# Substitutions in a nanobody against an OmpA-like domain

The target was an OmpA-like domain-containing protein from Gammaproteobacteria: MKQLTLIILFLTGINVAYAQTTLPFPTTEAEIVQALTPQPDSQRQRKGFGTEGKGVKAIRDDNPKVGALILFDFNSAQIKSESYSLLREFANALQGGLSDTQIIIAGHTDNSGTEAYNLKLSKQRARAVRAFLISAYDIADNRLTIKAFGESQPIETNNTESGQMKNRRVEFIRE

The starting binder was a nanobody (VHH): EVQLVESGGGLVQAGGSLRLSCVASGIIIGDGFYAWYRQPPGNERDWVATIGDDTTIYADSVKGRFTVSRDNAKNTLYLQMNSLEPEDTATYYCWDGDDKIWGQGTLVTVSS

The predicted pose of the binder on its target:
Amino acid sequence: MKQLTLIILFLTGINVAYAQTTLPFPTTEAEIVQALTPQPDSQRQRKGFGTEGKGVKAIRDDNPKVGALILFDFNSAQIKSESYSLLREFANALQGGLSDTQIIIAGHTDNSGTEAYNLKLSKQRARAVRAFLISAYDIADNRLTIKAFGESQPIETNNTESGQMKNRRVEFIRE
Amino acid sequence: EVQLVESGGGLVQAGGSLRLSCVASGIIIGDGFYAWYRQPPGNERDWVATIGDDTTIYADSVKGRFTVSRDNAKNTLYLQMNSLEPEDTATYYCWDGDDKIWGQGTLVTVSS
């Protein structure tokens, strides 16, 4: 009697295309307000795939967050004027539908350059965005805090230009 | 005592130029962000320009005509105003965004 080596083929290729929360990049005041507004019912819908969930990864970031592709000069925290309209939409959201919120402005880079350089650059970029919102739109400074992640938190591959472009972003995170 | 003191205002004809200075004392102009605002007669104070570590940002109404700068060695902020228009008539204030300190203002009058 040979020992039964049961090869239990686990469910192959669990393509959980929806298991990951895709970072939205809203561009209008209404879209920004909606994306940064918590949805109570969506918290229960995650169980659709976690039924056999190994308990491994039920942890989710429940803080709403969005990305913003704010354009900067190369290796600089100088905001390009092409991004002023996007920043105005964020300011309008913070003055309107999000008027009672605390927001983290988080800077991110691609992987070009050193980690130390990119951490500093991401910090300077987040500070520039914060300064713009406070000075141009009178957003209260105690509502806006900054974090800097440099290249440590990619949302796309750094092996393509399009992936790097998405990684070169600012995030607005509702506390 | 911590102060920001503006100077360089005055009467100028339309199309002319002025350079405003904002000298800090009791603080050192360095890391952080600073701005220029203006208050037209009988109106609310409006944002003009902001200067941070590596960034400058301008209101649409002054973009291309005004330049904000700083000289840390002189502890001074500047606003270079070119191609002045009568609508630029206002009291101009500098502001330290980190310390929340306002200057006393300098009056600019642009005659037509």
């Amino acid at each position: 009697m040979k020992q039964l080596t049961l090869i239990i083929l686990f469910l192959t290729g669990i393509n959980v295309a929806y298991a990951q929360t895709t970072l939205p990049f809203p561009t209008t005041e209404a879209e920004i307000v909606q994306a940064l507004t918590p949805q109570p019912d969506s918290q229960r819908q995650r169980k659709g795939f976690g039924t056999e969930g190994k308990g491994v990864k039920a942890i989710r970031d429940d803080n709403p967050k969005v990305g913003a592709l704010i354009l900067f000069d190369f290796n600089s925290a100088q905001i390009k004027s092409e991004s002023y309209s996007l920043l105005r939409e964020f300011a309008n959201a913070l003055q309107g539908g999000l008027s009672d919120t605390q927001i983290i402005i988080a800077g991110h880079t691609d992987n070009s350059g050193t980690e130390a350089y990119n951490l500093k650059l991401s910090k300077q970029r987040a500070r520039a965005v914060r300064a713009f919102l406070i000075s141009a739109y009178d957003i209260a400074d105690n509502r806006l805090t900054i974090k800097a992640f440099g290249e440590s938190q990619p949302i796309e591959t750094n092996n393509t230009e399009s992936g790097q472009m998405k990684n070169r972003r600012v995030e607005f995170i509702r506390e | 005592e911590v102060q920001l003191v503006e100077s360089g205002g005055g009467l100028v004809q339309a199309g002319g130029s002025l350079r405003l200075s904002c000298v800090a004392s009791g603080i050192i102009i360095g890391d952080g962000f600073y701005a220029w605002y203006r208050q037209p007669p009988g109106n609310e104070r409006d944002w003009v320009a902001t200067i941070g570590d590596d960034t400058t940002i301008y209101a649409d109404s002054v973009k291309g005509r005004f330049t904000v700068s700083r000289d840390n060695a002189k502890n001074t902020l500047y606003l270079q105003m070119n191609s002045l228009e009568p609508e630029d008539t206002a009291t101009y204030y500098c502001w330290d965004g980190d310390d929340k300190i306002w200057g006393q203002g300098t009056l600019v009058t642009v005659s037509s």

The site comprised a target helix running through Q124, R127, A131, I134 and S135, with target A77–I79, S81, Y84 and D141 nearby. The binder's CDR2 lay along the target's Q78 loop and the helix, while binder F33 (CDR1), W95 (CDR3), and framework Y37 and W47 gathered around target I134 and S135. Binder D53 and K100 formed salt bridges with target R127 and D141, respectively.

All structures and effects on binding described here were computed, and none was measured. Each design was built on the best one so far, called the template, and compared with it. Numbering is sequential rather than by an antibody scheme, and residues belong to the binder unless marked as the target's.

## 1. F33→L/D54→S

F33→L in CDR1 with D54→S in CDR2 was predicted to diminish binding. In the template, F33 rested against target A131 and I134, and D54 shared a backbone hydrogen bond with target Q78. The variant could not be placed reliably. Leucine may have covered the hydrophobic patch less well than the ring, but the two effects could not be separated.

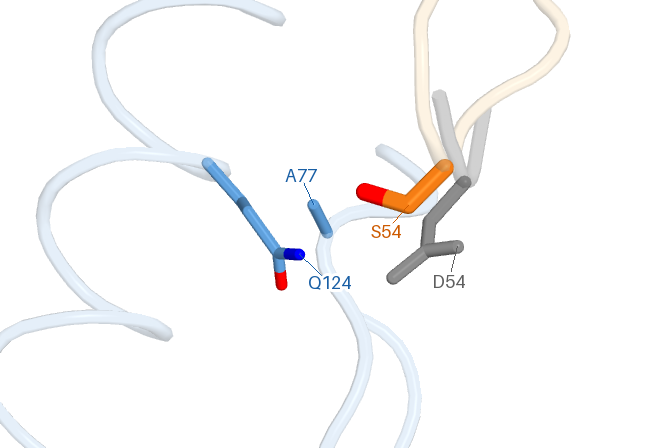
D54→S, with the old side chain in gray, the new one in orange, and target A77 and Q124 in blue. Each close-up shows one of several predicted models, with close polar atoms joined by dashes; the text counts only contacts that most of the models share.

## 2. D54→E/D98→E

With D54→E in CDR2 and D98→E in CDR3, the modelled interaction got stronger, and this design became the template. Each substitution kept the charge and added a methylene. E54 lay against target Q124, replacing the backbone bond to target Q78, and E98 grazed target R130 where D98 had lacked a stable partner. The D31 backbone gained a hydrogen bond to target R127, while T55 lost its bond to the backbone of target I79. Longer reach plausibly helped, at either position or both.

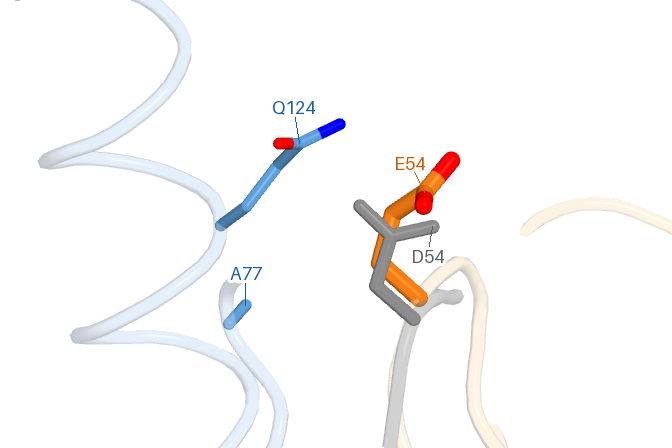
D54→E beside target A77 and Q124.

## 3. A35→I/Y58→F

The design carrying A35→I in CDR1 and Y58→F in CDR2 was predicted to bind far worse. A35 had only brushed target S135, as Y58 had target Y84, and no dependable pose emerged for the variant. A branched isoleucine may have crowded the residues around target S135, although loss of the tyrosine hydroxyl could also have mattered.

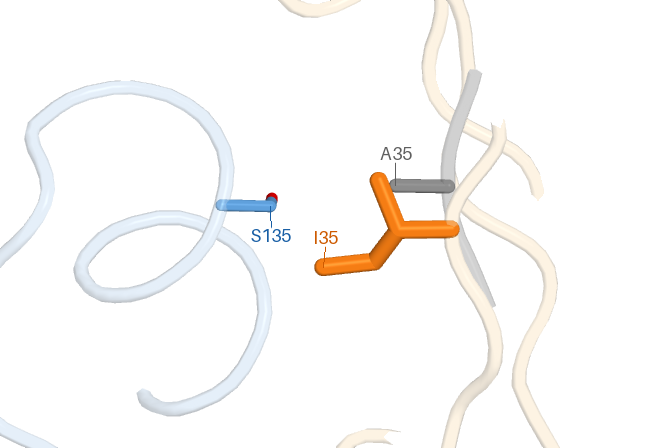
A35→I beside target S135.

## 4. T50→W/Y58→M

Two CDR2 substitutions, T50→W/Y58→M, made the modelled interaction much weaker. T50 had nestled against target S135 and hydrogen-bonded to it, whereas Y58 hardly reached target Y84. The variant's placement was uncertain. An indole probably did not fit the space of a small threonine, but the methionine's share remained unknown.

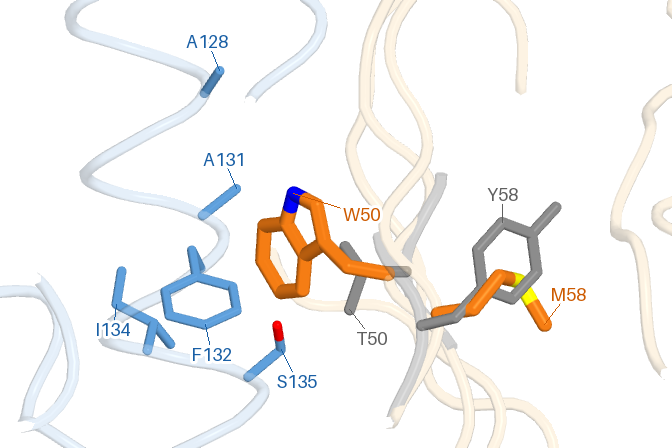
T50→W/Y58→M laid onto the template's pose, with target A128, A131, F132, I134 and S135.

## 5. I29→L/D53→E

I29→L in CDR1 with D53→E in CDR2 was predicted to boost binding, and both were carried forward. D53 no longer held its original salt bridge in this template, and the longer E53 restored the pairing with target R127. Position 29 made no lasting target contact as either residue. The salt bridge was therefore the likelier explanation, though neither substitution was tested alone.

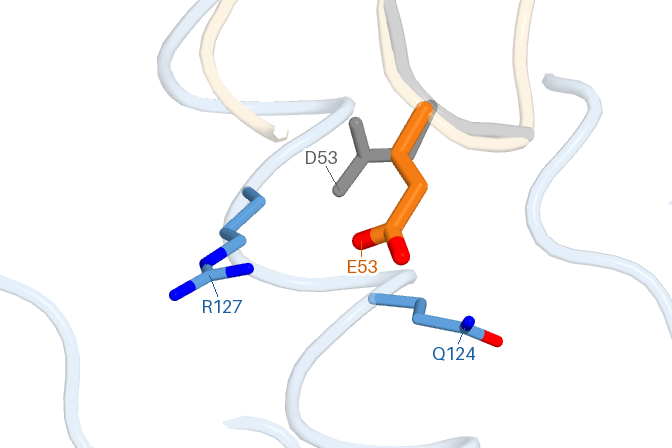
D53→E beside target Q124 and R127.

## 6. G52→V

G52→V alone, in CDR2, strengthened the modelled interaction and gave the new template. Glycine had offered no stable contact, whereas valine settled against target R127 and A131. Its neighbors also engaged more fully: F33 reached target S135, and E53 hydrogen-bonded to target Q124 and lay along target R127. The small hydrophobic side chain appeared to fill a gap over the helix.

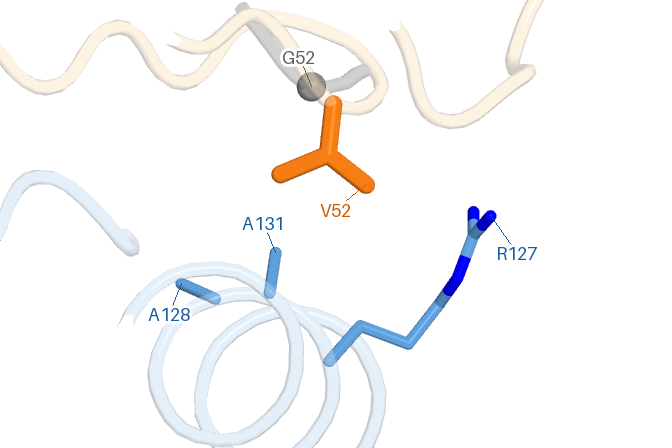
G52→V beside target R127, A128 and A131.

## 7. F33→W

Enlarging the CDR1 ring by F33→W was predicted to diminish binding sharply. F33 had lain against target A131, I134 and S135. Tryptophan kept the first two contacts and formed a hydrogen bond to the serine, so the contacts did not explain the loss. The larger ring may have strained a close fit.

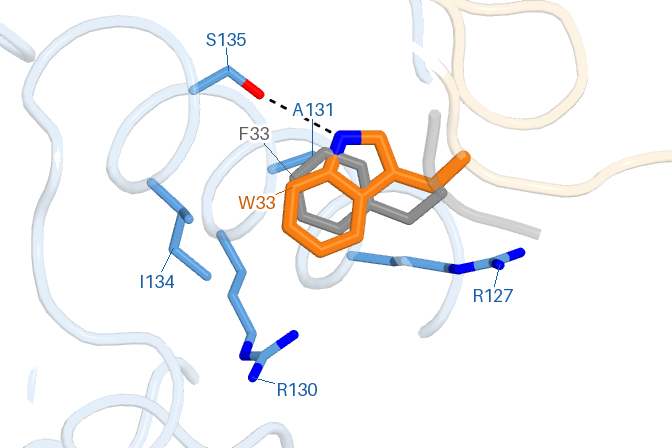
F33→W among target R127, R130, A131, I134 and S135.

## 8. D31→E/T55→K

After D31→E in CDR1 and T55→K in CDR2, the nanobody was predicted to bind much worse. D31 had bonded to target R127 through its backbone, and T55 had sat against target Q78 and A128. No trustworthy pose was found for the variant. Since glutamate could in principle keep a backbone bond, suspicion fell more on the long, positive lysine between the target's loop and helix, though its effect was not isolated.

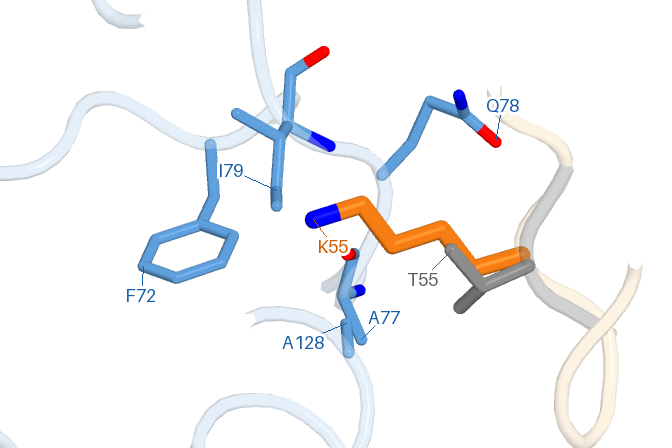
T55→K laid onto the template's pose, with target F72, A77, Q78, I79 and A128.

## 9. K100→R

K100→R in CDR3 left predicted binding essentially unchanged, and the template kept lysine. Arginine preserved the salt bridge to target D141, though not lysine's close packing against it. Either positive side chain seemed adequate for this partner.

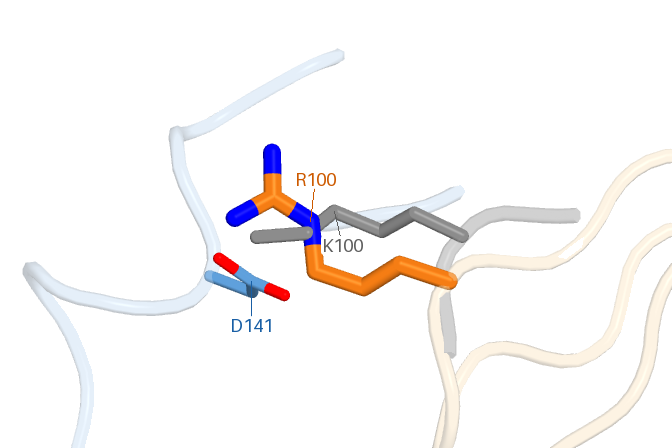
K100→R beside target D141.

## 10. V52→E

The modelled interaction got far weaker with V52→E in CDR2. Like valine, glutamate lay against target R127 and A131, and it added a salt bridge to the arginine. However, E98, which in this template also paired with target R127, lost its bridge. The new acid may have merely displaced an existing partner, while placing a charge beside E53 in a spot better suited to a hydrophobic group.

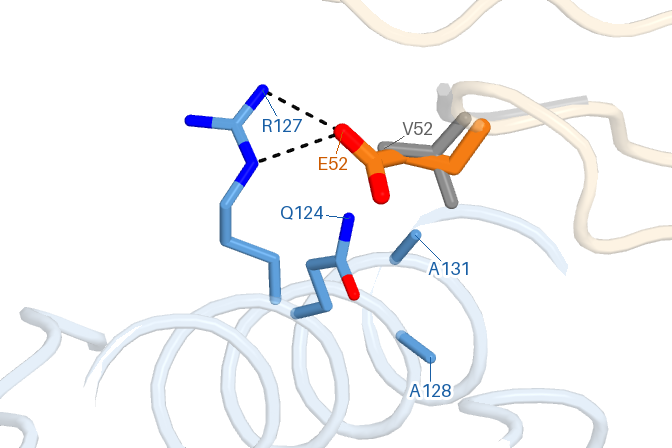
V52→E beside target Q124, R127, A128 and A131.

## 11. A35→Q/T50→D

Combining A35→Q in CDR1 with T50→D in CDR2 was predicted to diminish binding greatly. Both original residues faced target S135, A35 lightly and T50 through a hydrogen bond. The variant had no well-defined placement. Glutamine's bulk, the cost of burying an aspartate, or both could have disrupted this region.

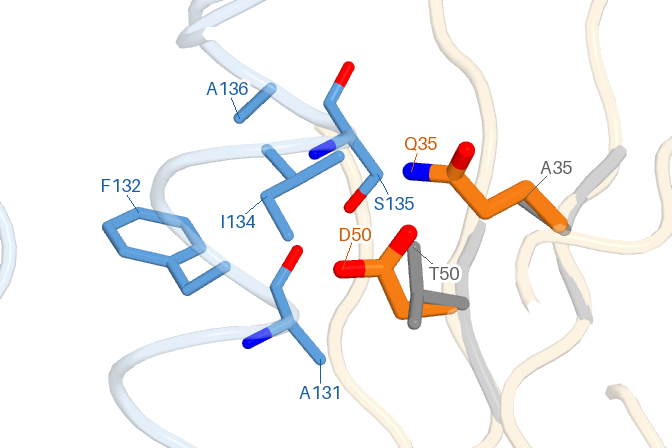
A35→Q/T50→D laid onto the template's pose, with target A131, F132, I134, S135 and A136.

## 12. W95→V/E98→K

The CDR3 pair W95→V/E98→K gave a design predicted to bind far worse. Valine lost tryptophan's contact with target I134, and K98 gave up the salt bridge to target R127, only skimming target D141. K100 lost its own bridge to that aspartate, F33 drew away from target S135, and T55 from target A128. New contacts from Y58 and D60 to target Y84 evidently did not compensate. Lost hydrophobic cover and reversed charge were both plausible causes.

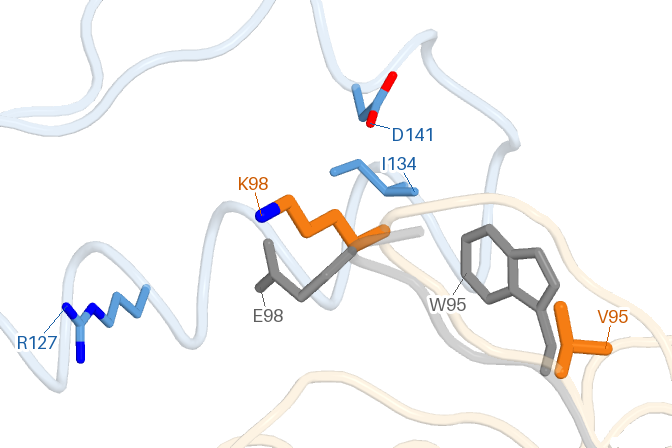
W95→V/E98→K with target R127, I134 and D141.

## 13. G32→R

With G32→R in CDR1, the modelled interaction stayed about the same, and the substitution was not kept. Glycine had been just within reach of target R127, and arginine found no consistent partner. Its flexible side chain probably pointed into solvent.

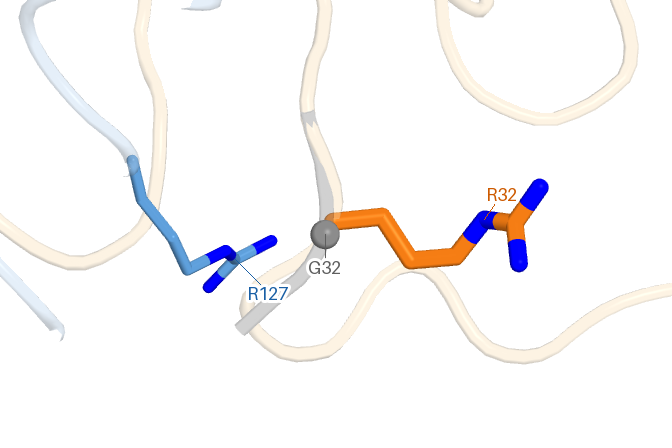
G32→R near target R127.

## 14. V52→A/K100→Y

V52→A in CDR2 with K100→Y in CDR3 greatly weakened the modelled interaction. Alanine retained only a faint contact with target A131 and none with target R127. Tyrosine still lay against target D141, but a hydrogen bond replaced the salt bridge. A cost from shrinking V52 would agree with design 6, although the lost charge could also have contributed.

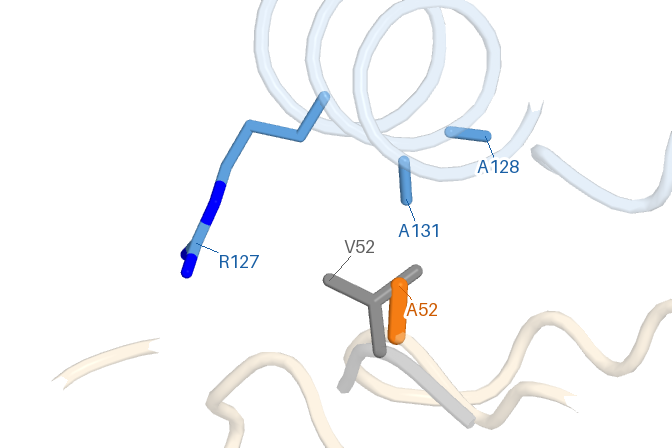
V52→A beside target R127, A128 and A131.

## 15. F33→Y

Adding a hydroxyl in CDR1 through F33→Y was predicted to diminish binding severely. Tyrosine stayed on target I134 and hydrogen-bonded to target S135, but left target A131, which I57 now touched. Y37 lost its bond to the backbone of target S135, W47 its contact with target F132, and E98 its bridge to target R127. As with tryptophan, a new hydrogen bond came with a worse prediction, suggesting little room for more than phenylalanine.

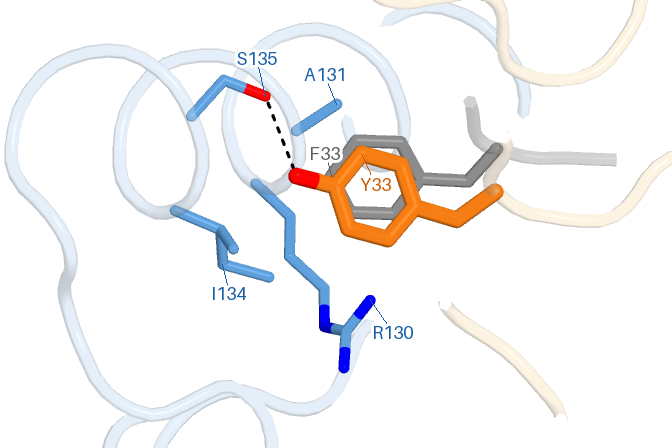
F33→Y among target R130, A131, I134 and S135.

## 16. G32→Y/T56→L

The design with G32→Y in CDR1 and T56→L in CDR2 was predicted to bind worse. Y32 found no stable partner, and L56 kept threonine's backbone hydrogen bond to target Q78. Elsewhere, Y58 and D60 gained contacts with target Y84, while T55 left target A128 and E98 lost its bridge to target R127. This suggested a shift in how the binder sat, which could not be assigned to either substitution.

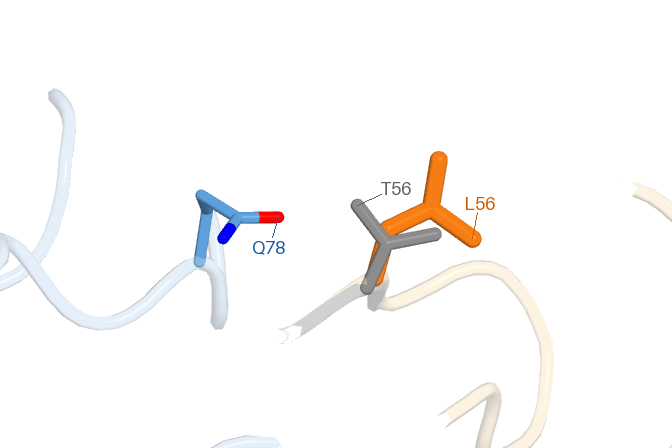
T56→L beside target Q78.

## 17. G32→E

G32→E in CDR1 made the modelled interaction weaker. Despite its charge, glutamate only grazed target R127, as glycine had. The Y58 backbone gained a hydrogen bond to target Y84, but T55 again parted from target A128 and E98 from target R127. Since arginine had been tolerated here, size alone was an unlikely cause, and the extra acid may have repelled E98.

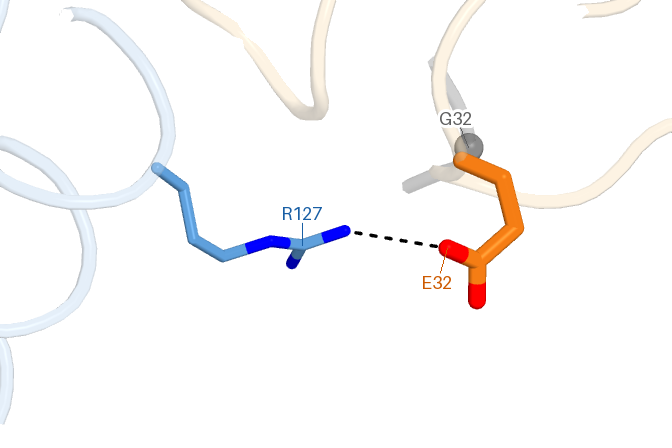
G32→E near target R127.

## The resulting nanobody

Design 6 was the best overall, carrying I29→L/G52→V/D53→E/D54→E/D98→E. It was predicted to bind far better than the starting nanobody, and its interface was modelled with confidence.

Its sequence was: EVQLVESGGGLVQAGGSLRLSCVASGIILGDGFYAWYRQPPGNERDWVATIVEETTIYADSVKGRFTVSRDNAKNTLYLQMNSLEPEDTATYYCWDGEDKIWGQGTLVTVSS

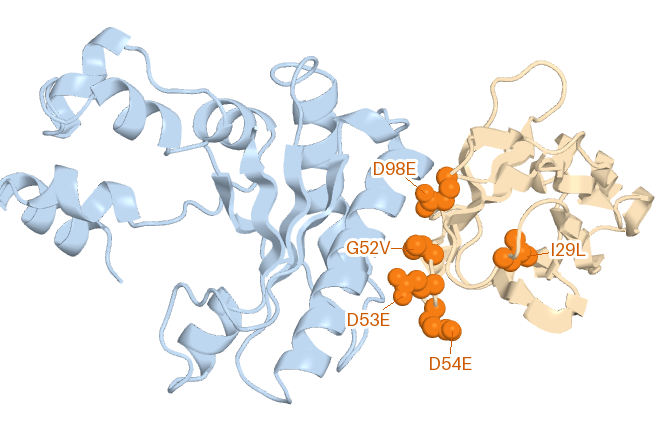
The whole final complex, with the target in pale blue, the binder in pale orange, and side chains that differ from the start as orange spheres.

## What this target wants from a binder

The predictions favored closely fitted hydrophobic cover over the target helix: valine at 52 against target R127 and A131, and phenylalanine at 33 against target A131, I134 and S135. W95, W47 and I57 extended that cover over target I134, F132 and Y84. Around target S135, the best design kept a small A35 and hydrogen bonds from T50 and Y37, while T55 and the T56 backbone held target Q78.

They also favored complementary charge with enough reach. Glutamates at 53 and 98 paired with target R127, although each arrived alongside another substitution. Either lysine or arginine at 100 served target D141.

The clearest things to avoid were a ring larger than phenylalanine at 33 and an acid at 52 or, less severely, at 32. Paired substitutions also cautioned against bulk at 35 or 50, an acid at 50, lysine at 55 or 98, smaller residues at 33, 52 or 95, and loss of the charge at 100. An added hydrogen bond or salt bridge did not by itself improve predicted binding, and the favored design combined such bonds with side chains that fitted the available space.